# Tuning a nanobody against the sulfur reduction protein DsrE

An arginine near the start of the target chain, met by two aspartates and a serine from the nanobody, is the most distinctive residue of this site. The target is the sulfur reduction protein DsrE from a Thermoproteota archaeon. All structures and binding effects described here are computed predictions, not measurements.

Target sequence: MKRLVVYLAAPPYTSQLAEIALDICEKALDKGYDVCLFLYMDGVHLPKRGQRPLCLPNAERRLSTLIARGLRVFSCARCAGARGYGSSGYVHGVEVSSIYKLPELLKSGAKLIALGE

Starting nanobody: QVQLQESGGGLVQAGGSLTLSCAVSGLPFSLYSMGWFRQAPGKEREFVAAITSTGGTTYYTDSVKGRFTISRDNAKNTVFLQMNSLKPEDTAVYYCAADVFGRLYRKNGAKSADYWGQGTQVTVSS

Modelled complex:
């Protein structure tokens, strides 16, 4: 099984990077990849519970749909904690994990696509 | 030098209980999802239970729901399977597995496992 890690360090609703990350995850799931989304820096806002975008596509709802399809989502513990998130602030299925998760995922043979700066 | 070492198997009468343990070394345990699989003679290895790296979510195959409980102690690098109300159909070799992606519970989840234990025999007599 091919493995893909999508790394996202940008928040939803500020640029298209979060939408692009979710597009990549969706296409990779369609192609039968094992897919992980790793959230870093402001990317940790993506799975926030209770988002109410007026005219924009709801990132929380879209992410929850992808999780139900098998997307694994990891949020960096330091970044999340610094922004006031614990696991209860996130949609179901998101794991708060150490930054060291990322190199461990790559060690398992995953390819990496990194978005954000 | 990753090692997954199961223990706690044995012979037990139907209706009885056993606790399986799997001690893990050589990997950053708190980053890995852990699971239990079992293999009866002449059958394919099948999924039993899995637990996320933080312990926040657990998964079970239908035939063990309500009877088996998976748990983990990240301070001791150990995952457990509490097996209650055992039936002869639970007779199998039980294997511990580790998976950094956390996909053990999915269809064909055995192929996702990064590491396997050696197995421990559980025999349930009627």
């Amino acid at each position: 099984m091919k493995r893909l890690v999508v790394y996202l360090a940008a928040p939803p609703y500020t640029s298209q990077l979060a939408e692009i990350a979710l597009d990549i995850c969706e296409k990779a799931l369609d192609k039968g990849y094992d897919v992980c989304l790793f959230l870093y820096m402001d990317g940790v806002h993506l799975p926030k519970r209770g988002q109410r975008p007026l005219c924009l596509p709801n990132a929380e709802r879209r992410l929850s749909t992808l999780i139900a399809r098998g997307l694994r989502v990891f949020s960096c513990a330091r970044c999340a904690g610094a922004r006031g998130y614990g696991s209860s602030g996130y949609v179901h299925g998101v794991e708060v994990s150490s930054i060291y998760k990322l190199p461990e995922l790559l060690k398992s043979g995953a390819k990496l696509i990194a978005l954000g700066e | 030098q990753v090692q997954l070492q199961e223990s706690g198997g044995g012979l037990v009468q139907a209706g009885g209980s056993l606790t399986l343990s799997c001690a893990v070394s050589g990997l950053p345990f708190s980053l890995y999802s852990m699971g239990w699989f079992r293999q009866a003679p002449g059958k394919e290895r099948e999924f039993v239970a899995a637990i996320t790296s933080t312990g926040g979510t657990t998964y079970y195959t239908d035939s063990v729901k309500g009877r088996f409980t998976i748990s983990r102690d990240n301070a001791k690098n150990t995952v457990f399977l509490q097996m209650n109300s055992l039936k002869p159909e639970d007779t199998a070799v039980y294997y511990c597995a580790a998976d950094v992606f956390g996909r053990l519970y999915r269809k064909n989840g055995a192929k996702s496992a990064d590491y396997w234990g050696q197995g421990t025999q559980v025999t349930v007599s009627s």

Numbering is sequential along each chain, with no antibody scheme. That arginine, target Arg3, lies on a strand facing the binder's CDR3. CDR1 meets the helix carrying target Lys101 and Glu104, and CDR2 reaches target Glu95. Each trial mutates the best design so far, called the reference.

## Trial 1: positions 100 and 106

Mutating valine 100 to threonine and arginine 106 to leucine, both in CDR3, is disfavored by the calculation. Val100 rests against target Lys101, Glu104 and Leu105. Threonine adds a hydrogen bond to Lys101 but loses the Glu104 contact, while position 106 only grazes the target either way. Poorer nonpolar packing may be the cost, though the two mutations are not separated.

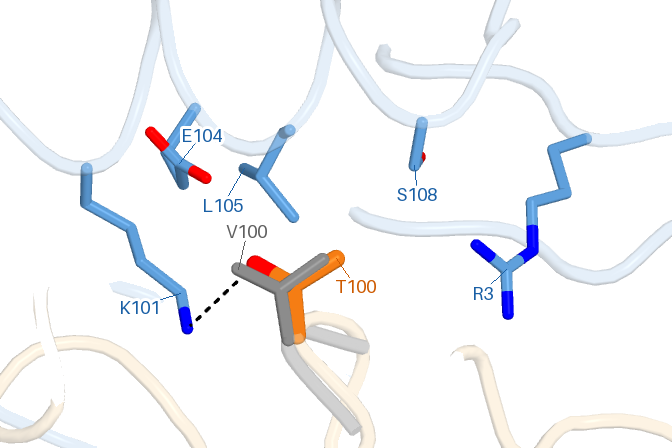
Valine 100 to threonine near target Lys101, Glu104 and Leu105, with the old side chain gray, the new one orange and target residues blue. Only one of the repeated predictions is pictured each time, with dashes for its possible hydrogen bonds; the text follows the consensus of the predictions, so the two can differ.

## Trial 2: position 53

The calculation strongly disfavors serine 53 to arginine. This CDR2 serine hydrogen-bonds to target Glu95, and the variant has no reliable binding pose. Arginine might seem a natural partner for glutamate, but target Lys101 is also close and could repel it.

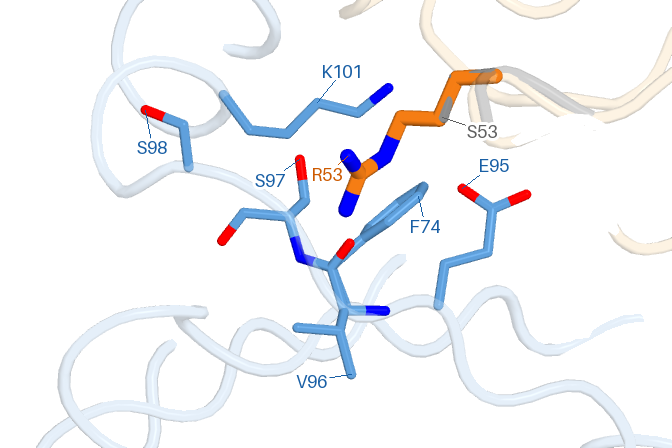
Serine 53 to arginine, overlaid on the reference pose near target Glu95 and Lys101.

## Trial 3: positions 28 and 99

Proline 28 to asparagine with aspartate 99 to tryptophan is heavily disfavored. In the reference, Pro28 of CDR1 leans on target Glu104 and Asp99 of CDR3 forms a salt bridge with target Arg3. The variant cannot be placed with confidence, and either a looser loop or the lost charge could be why.

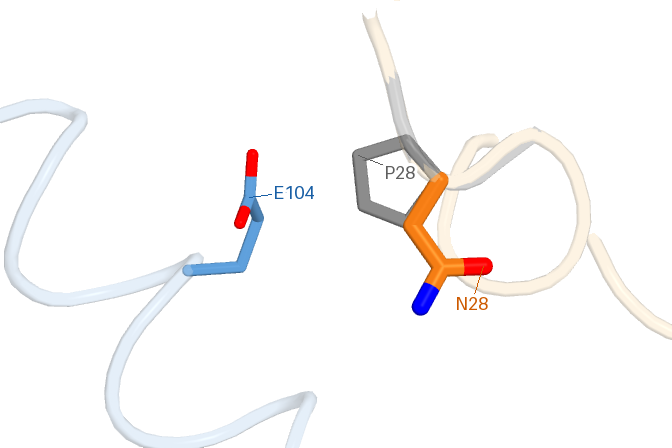
Proline 28 to asparagine, overlaid on the reference pose beside target Glu104.

## Trial 4: positions 101 and 112

Changing phenylalanine 101 to glutamine and serine 112 to glutamate is sharply disfavored. Binder Phe101 nestles among target Arg3, Asp34, Val35, Cys36, Leu105 and Ala110, and binder Ser112 hydrogen-bonds to Arg3. No dependable pose remains. Glutamine is probably a poor filler for this partly hydrophobic pocket, although the glutamate may contribute too.

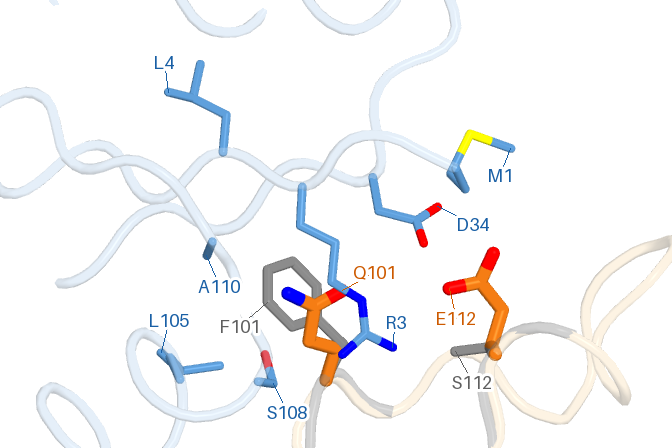
Phenylalanine 101 to glutamine and serine 112 to glutamate, overlaid on the reference pose near target Arg3, Asp34 and Leu105.

## Trial 5: positions 32 and 114

Tyrosine 32 to asparagine plus aspartate 114 to asparagine is disfavored by a wide margin. Binder Tyr32 both hydrogen-bonds to and lies against target Glu104, while binder Asp114 pairs with target Arg3. Asparagine lacks the reach of one and the charge of the other, so either could explain why the pose becomes uncertain.

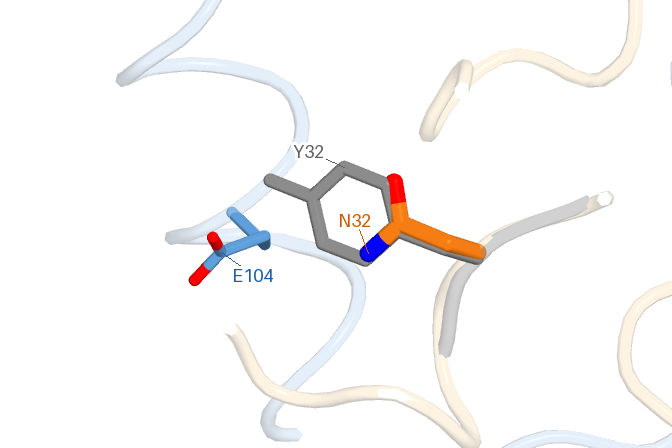
Tyrosine 32 to asparagine, overlaid on the reference pose beside target Glu104.

## Trial 6: position 54

Threonine 54 to isoleucine is strongly disfavored and leaves no trustworthy pose. This CDR2 threonine only brushes target Val96, so contacts explain little. The loop may need a small or polar residue here.

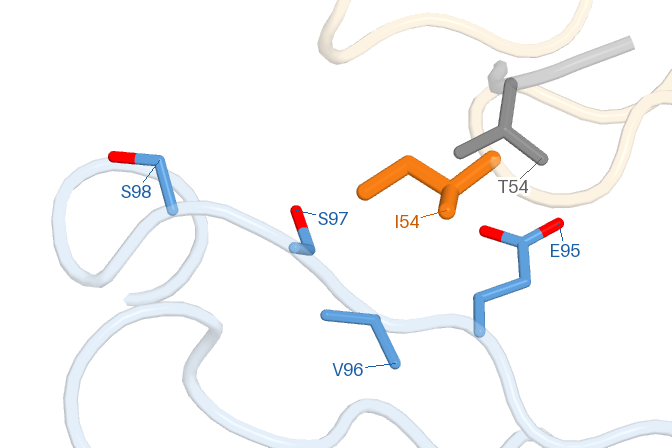
Threonine 54 to isoleucine, overlaid on the reference pose near target Glu95 and Val96.

## Trial 7: positions 54 and 57

Threonine 54 to serine with threonine 57 to asparagine is favored by the calculation and becomes the reference. Position 54 trades a faint contact with target Val96 for one with Glu95, and position 57, also in CDR2, has no lasting contact before or after. These contacts do not account for the gain, and neither mutation can be credited alone.

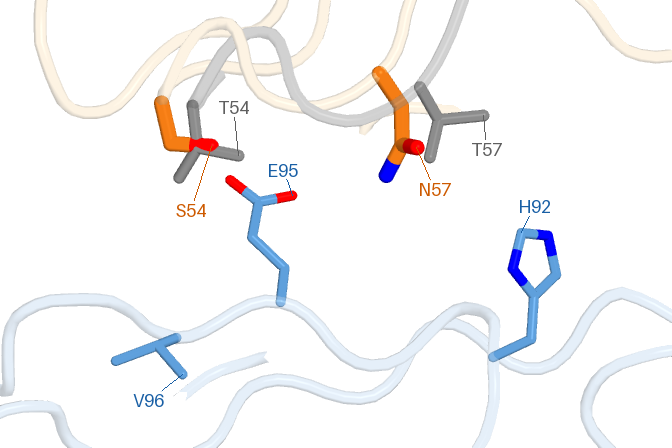
Threonine 54 to serine and threonine 57 to asparagine near target His92, Glu95 and Val96.

## Trial 8: position 111

Lysine 111 to arginine leaves the calculation indifferent, so it is not kept. Neither side chain at this CDR3 position holds a target contact. Elsewhere, binder Arg106 gains a hydrogen bond to the backbone of target Ala68, without evident benefit.

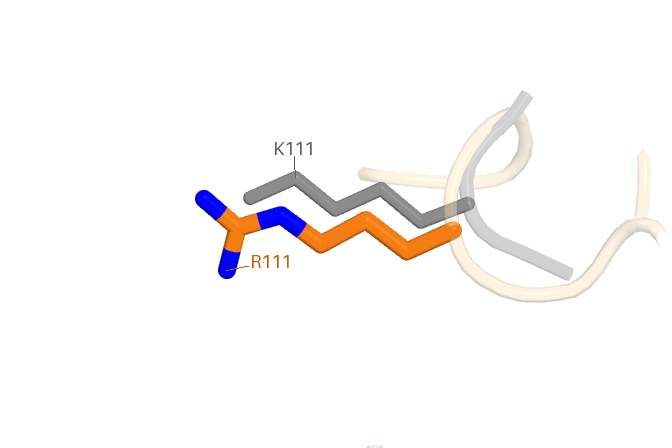
Lysine 111 to arginine, with no target residue close enough to draw.

## Trial 9: position 53

Serine 53 to asparagine is heavily disfavored. The serine's hydrogen bond to target Glu95 gives way to an unsettled pose. Polarity alone is apparently not enough, perhaps because the larger amide cannot match the hydroxyl's geometry.

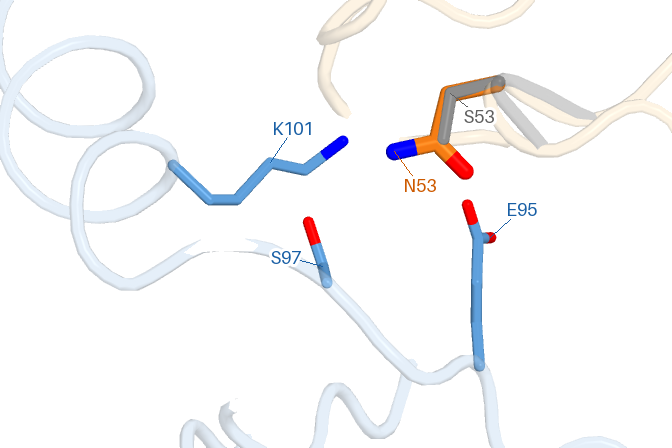
Serine 53 to asparagine, overlaid on the reference pose near target Glu95, Ser97 and Lys101.

## Trial 10: position 106

Arginine 106 to histidine is neither favored nor disfavored, and the reference stands. The arginine skims target Ile67 through Gly70, whereas histidine settles against Gly70. This edge of the interface seems not to depend on a full positive charge.

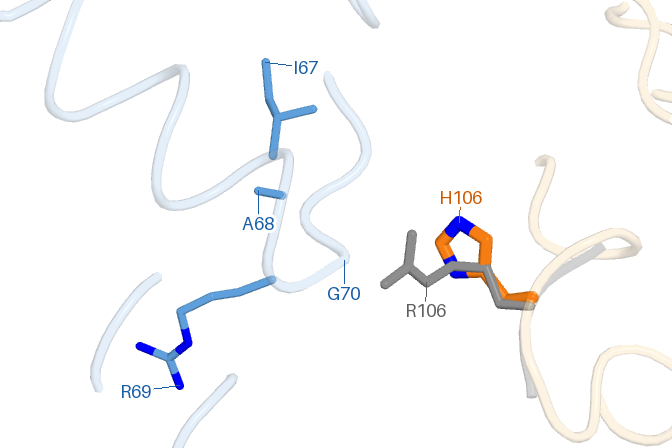
Arginine 106 to histidine beside target Ile67, Ala68, Arg69 and Gly70.

## Trial 11: position 31

The calculation comes down hard against leucine 31 to tryptophan. Leu31 of CDR1 fits against target Tyr100 and Lys101, and its backbone hydrogen-bonds to Lys101. Tryptophan yields no credible pose, suggesting that its rings fit poorly against this helix.

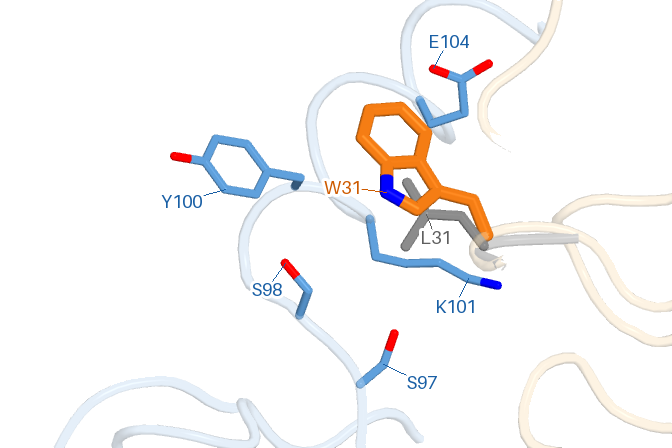
Leucine 31 to tryptophan, overlaid on the reference pose near target Tyr100, Lys101 and Glu104.

## Trial 12: positions 31 and 102

Leucine 31 to tyrosine together with glycine 102 to lysine is strongly disfavored, with no reliable pose. Tyrosine puts another ring where leucine meets target Tyr100 and Lys101. Gly102 of CDR3 makes a backbone hydrogen bond to target Arg72, so lysine would add bulk and like charge there. Either could be responsible.

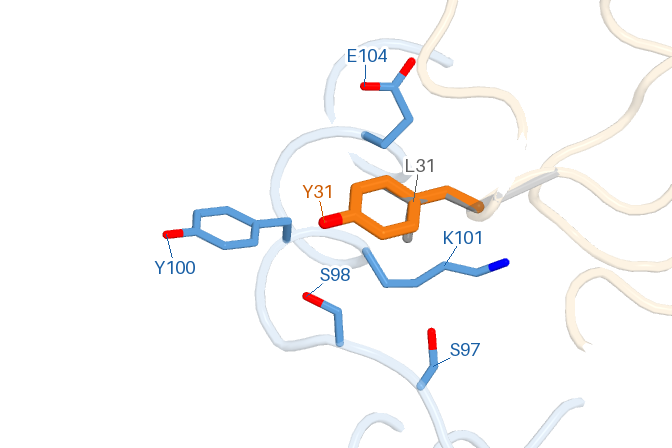
Leucine 31 to tyrosine, overlaid on the reference pose near target Tyr100 and Lys101.

## Trial 13: position 102

Glycine 102 to tyrosine is sharply disfavored on its own, and the binder's placement becomes doubtful. The backbone bond to target Arg72 may need a close approach or a loop shape that only glycine allows, which would also fit the lysine result.

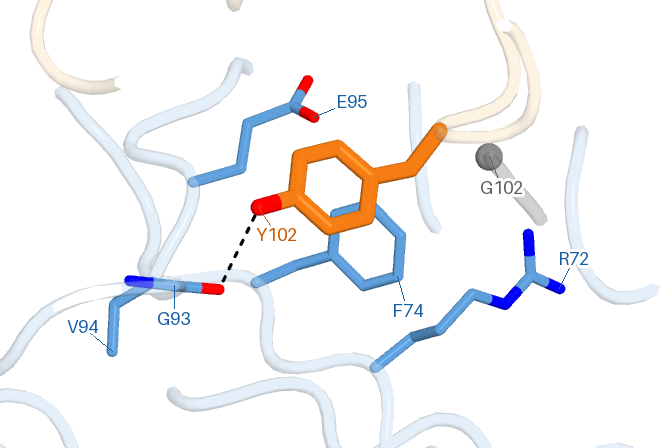
Glycine 102 to tyrosine near target Arg72, Phe74 and Glu95.

## Trial 14: position 103

The calculation favors arginine 103 to asparagine, which is carried forward. This CDR3 arginine forms a salt bridge with target Asp34, hydrogen-bonds to the Gly70 backbone and lies against Arg72. Asparagine keeps only the Arg72 contact. Removing a positive charge next to that target arginine may outweigh the lost bonds.

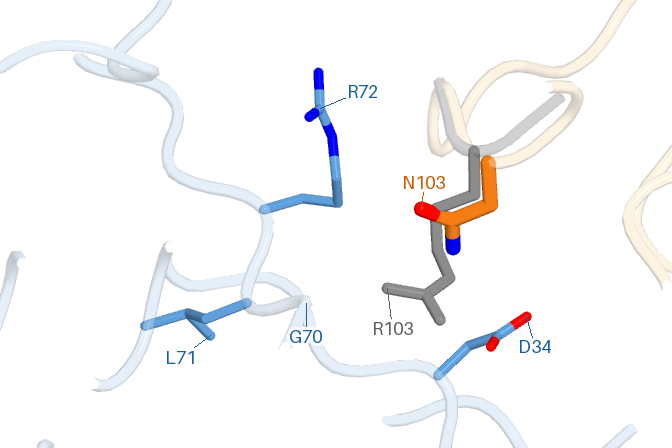
Arginine 103 to asparagine near target Asp34, Gly70 and Arg72.

## Trial 15: positions 31 and 32

Leucine 31 to glutamine with tyrosine 32 to leucine is disfavored by a large margin, and no convincing pose emerges. Glutamine makes the contact with target Tyr100 and Lys101 more polar, and leucine lacks a hydroxyl for target Glu104. Both are plausible causes.

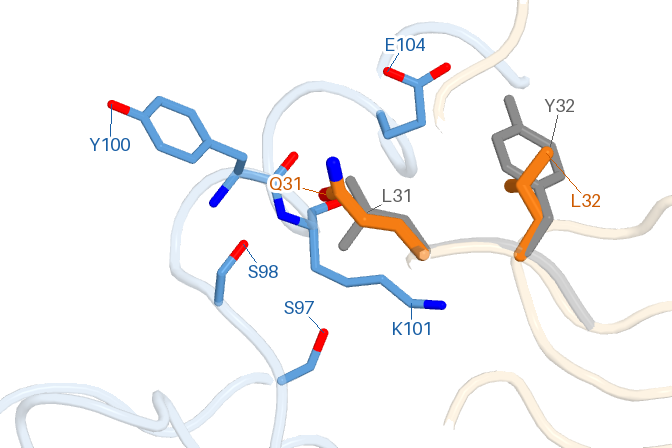
Leucine 31 to glutamine and tyrosine 32 to leucine, overlaid on the reference pose near target Tyr100, Lys101 and Glu104.

## Trial 16: positions 53 and 111

Serine 53 to glutamate with lysine 111 to arginine is favored, and both enter the reference. Glu53 gives up the hydrogen bond to target Glu95 and sits near that like charge, but gains a salt bridge with target Lys101. Arg111 still makes no steady contact and was neutral alone on an earlier reference, so glutamate is the likelier source of the gain. Pairing with Lys101 is something neither arginine nor asparagine at 53 could offer.

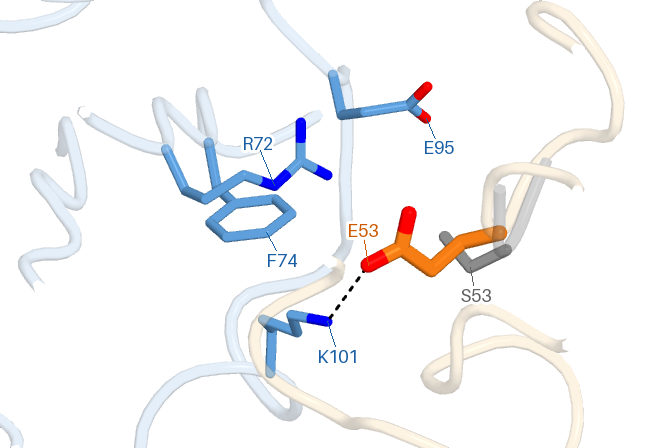
Serine 53 to glutamate near target Arg72, Phe74, Glu95 and Lys101.

## Trial 17: positions 99 and 103

Aspartate 99 to glycine plus asparagine 103 to isoleucine is heavily disfavored, leaving the pose unresolved. Glycine cannot form the salt bridge to target Arg3, and isoleucine puts a branched hydrophobe beside target Arg72. Both variants lacking Asp99 fare badly, but each carries a second mutation.

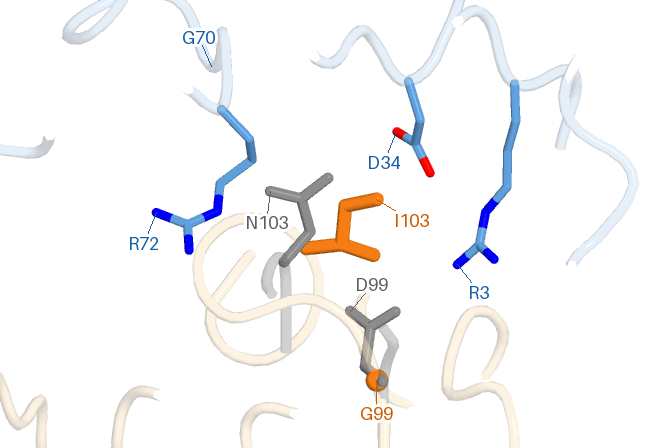
Aspartate 99 to glycine and asparagine 103 to isoleucine, overlaid on the reference pose near target Arg3, Asp34 and Arg72.

## The resulting design and what the target wants

The best design comes from trial 16 and carries Glu53, Ser54, Asn57, Asn103 and Arg111. The calculation favors it greatly over the start and models its interface with confidence.

Final nanobody: QVQLQESGGGLVQAGGSLTLSCAVSGLPFSLYSMGWFRQAPGKEREFVAAITESGGNTYYTDSVKGRFTISRDNAKNTVFLQMNSLKPEDTAVYYCAADVFGNLYRKNGARSADYWGQGTQVTVSS

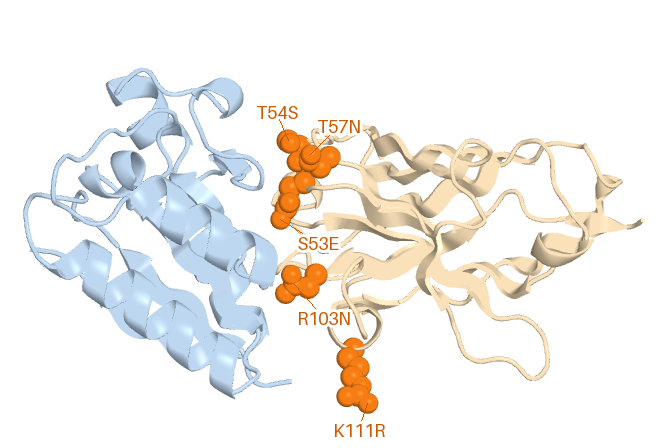
The whole final complex, with the target pale blue, the binder pale orange and the side chains that differ from the start as orange spheres.

The predictions favor keeping the CDR3 core: nonpolar Val100 against the target helix, aromatic Phe101 in the pocket, Gly102 at target Arg72, and Asp99, Ser112 and Asp114 around target Arg3. In CDR1 they favor Leu31 against target Tyr100 and Lys101, with Pro28 and Tyr32 at target Glu104. Of these binder positions, only 31 and 102 are tested singly, so the case for the others is less direct.

The predicted gains come with a glutamate at binder position 53 that reaches target Lys101, a neutral asparagine at 103 beside target Arg72, and serine at 54 paired with asparagine at 57. Positions 106 and 111 tolerate the similar residues tried alone. The predictions argue against aromatic rings at 31, side-chain bulk at 102, isoleucine at 54, and arginine or asparagine at 53.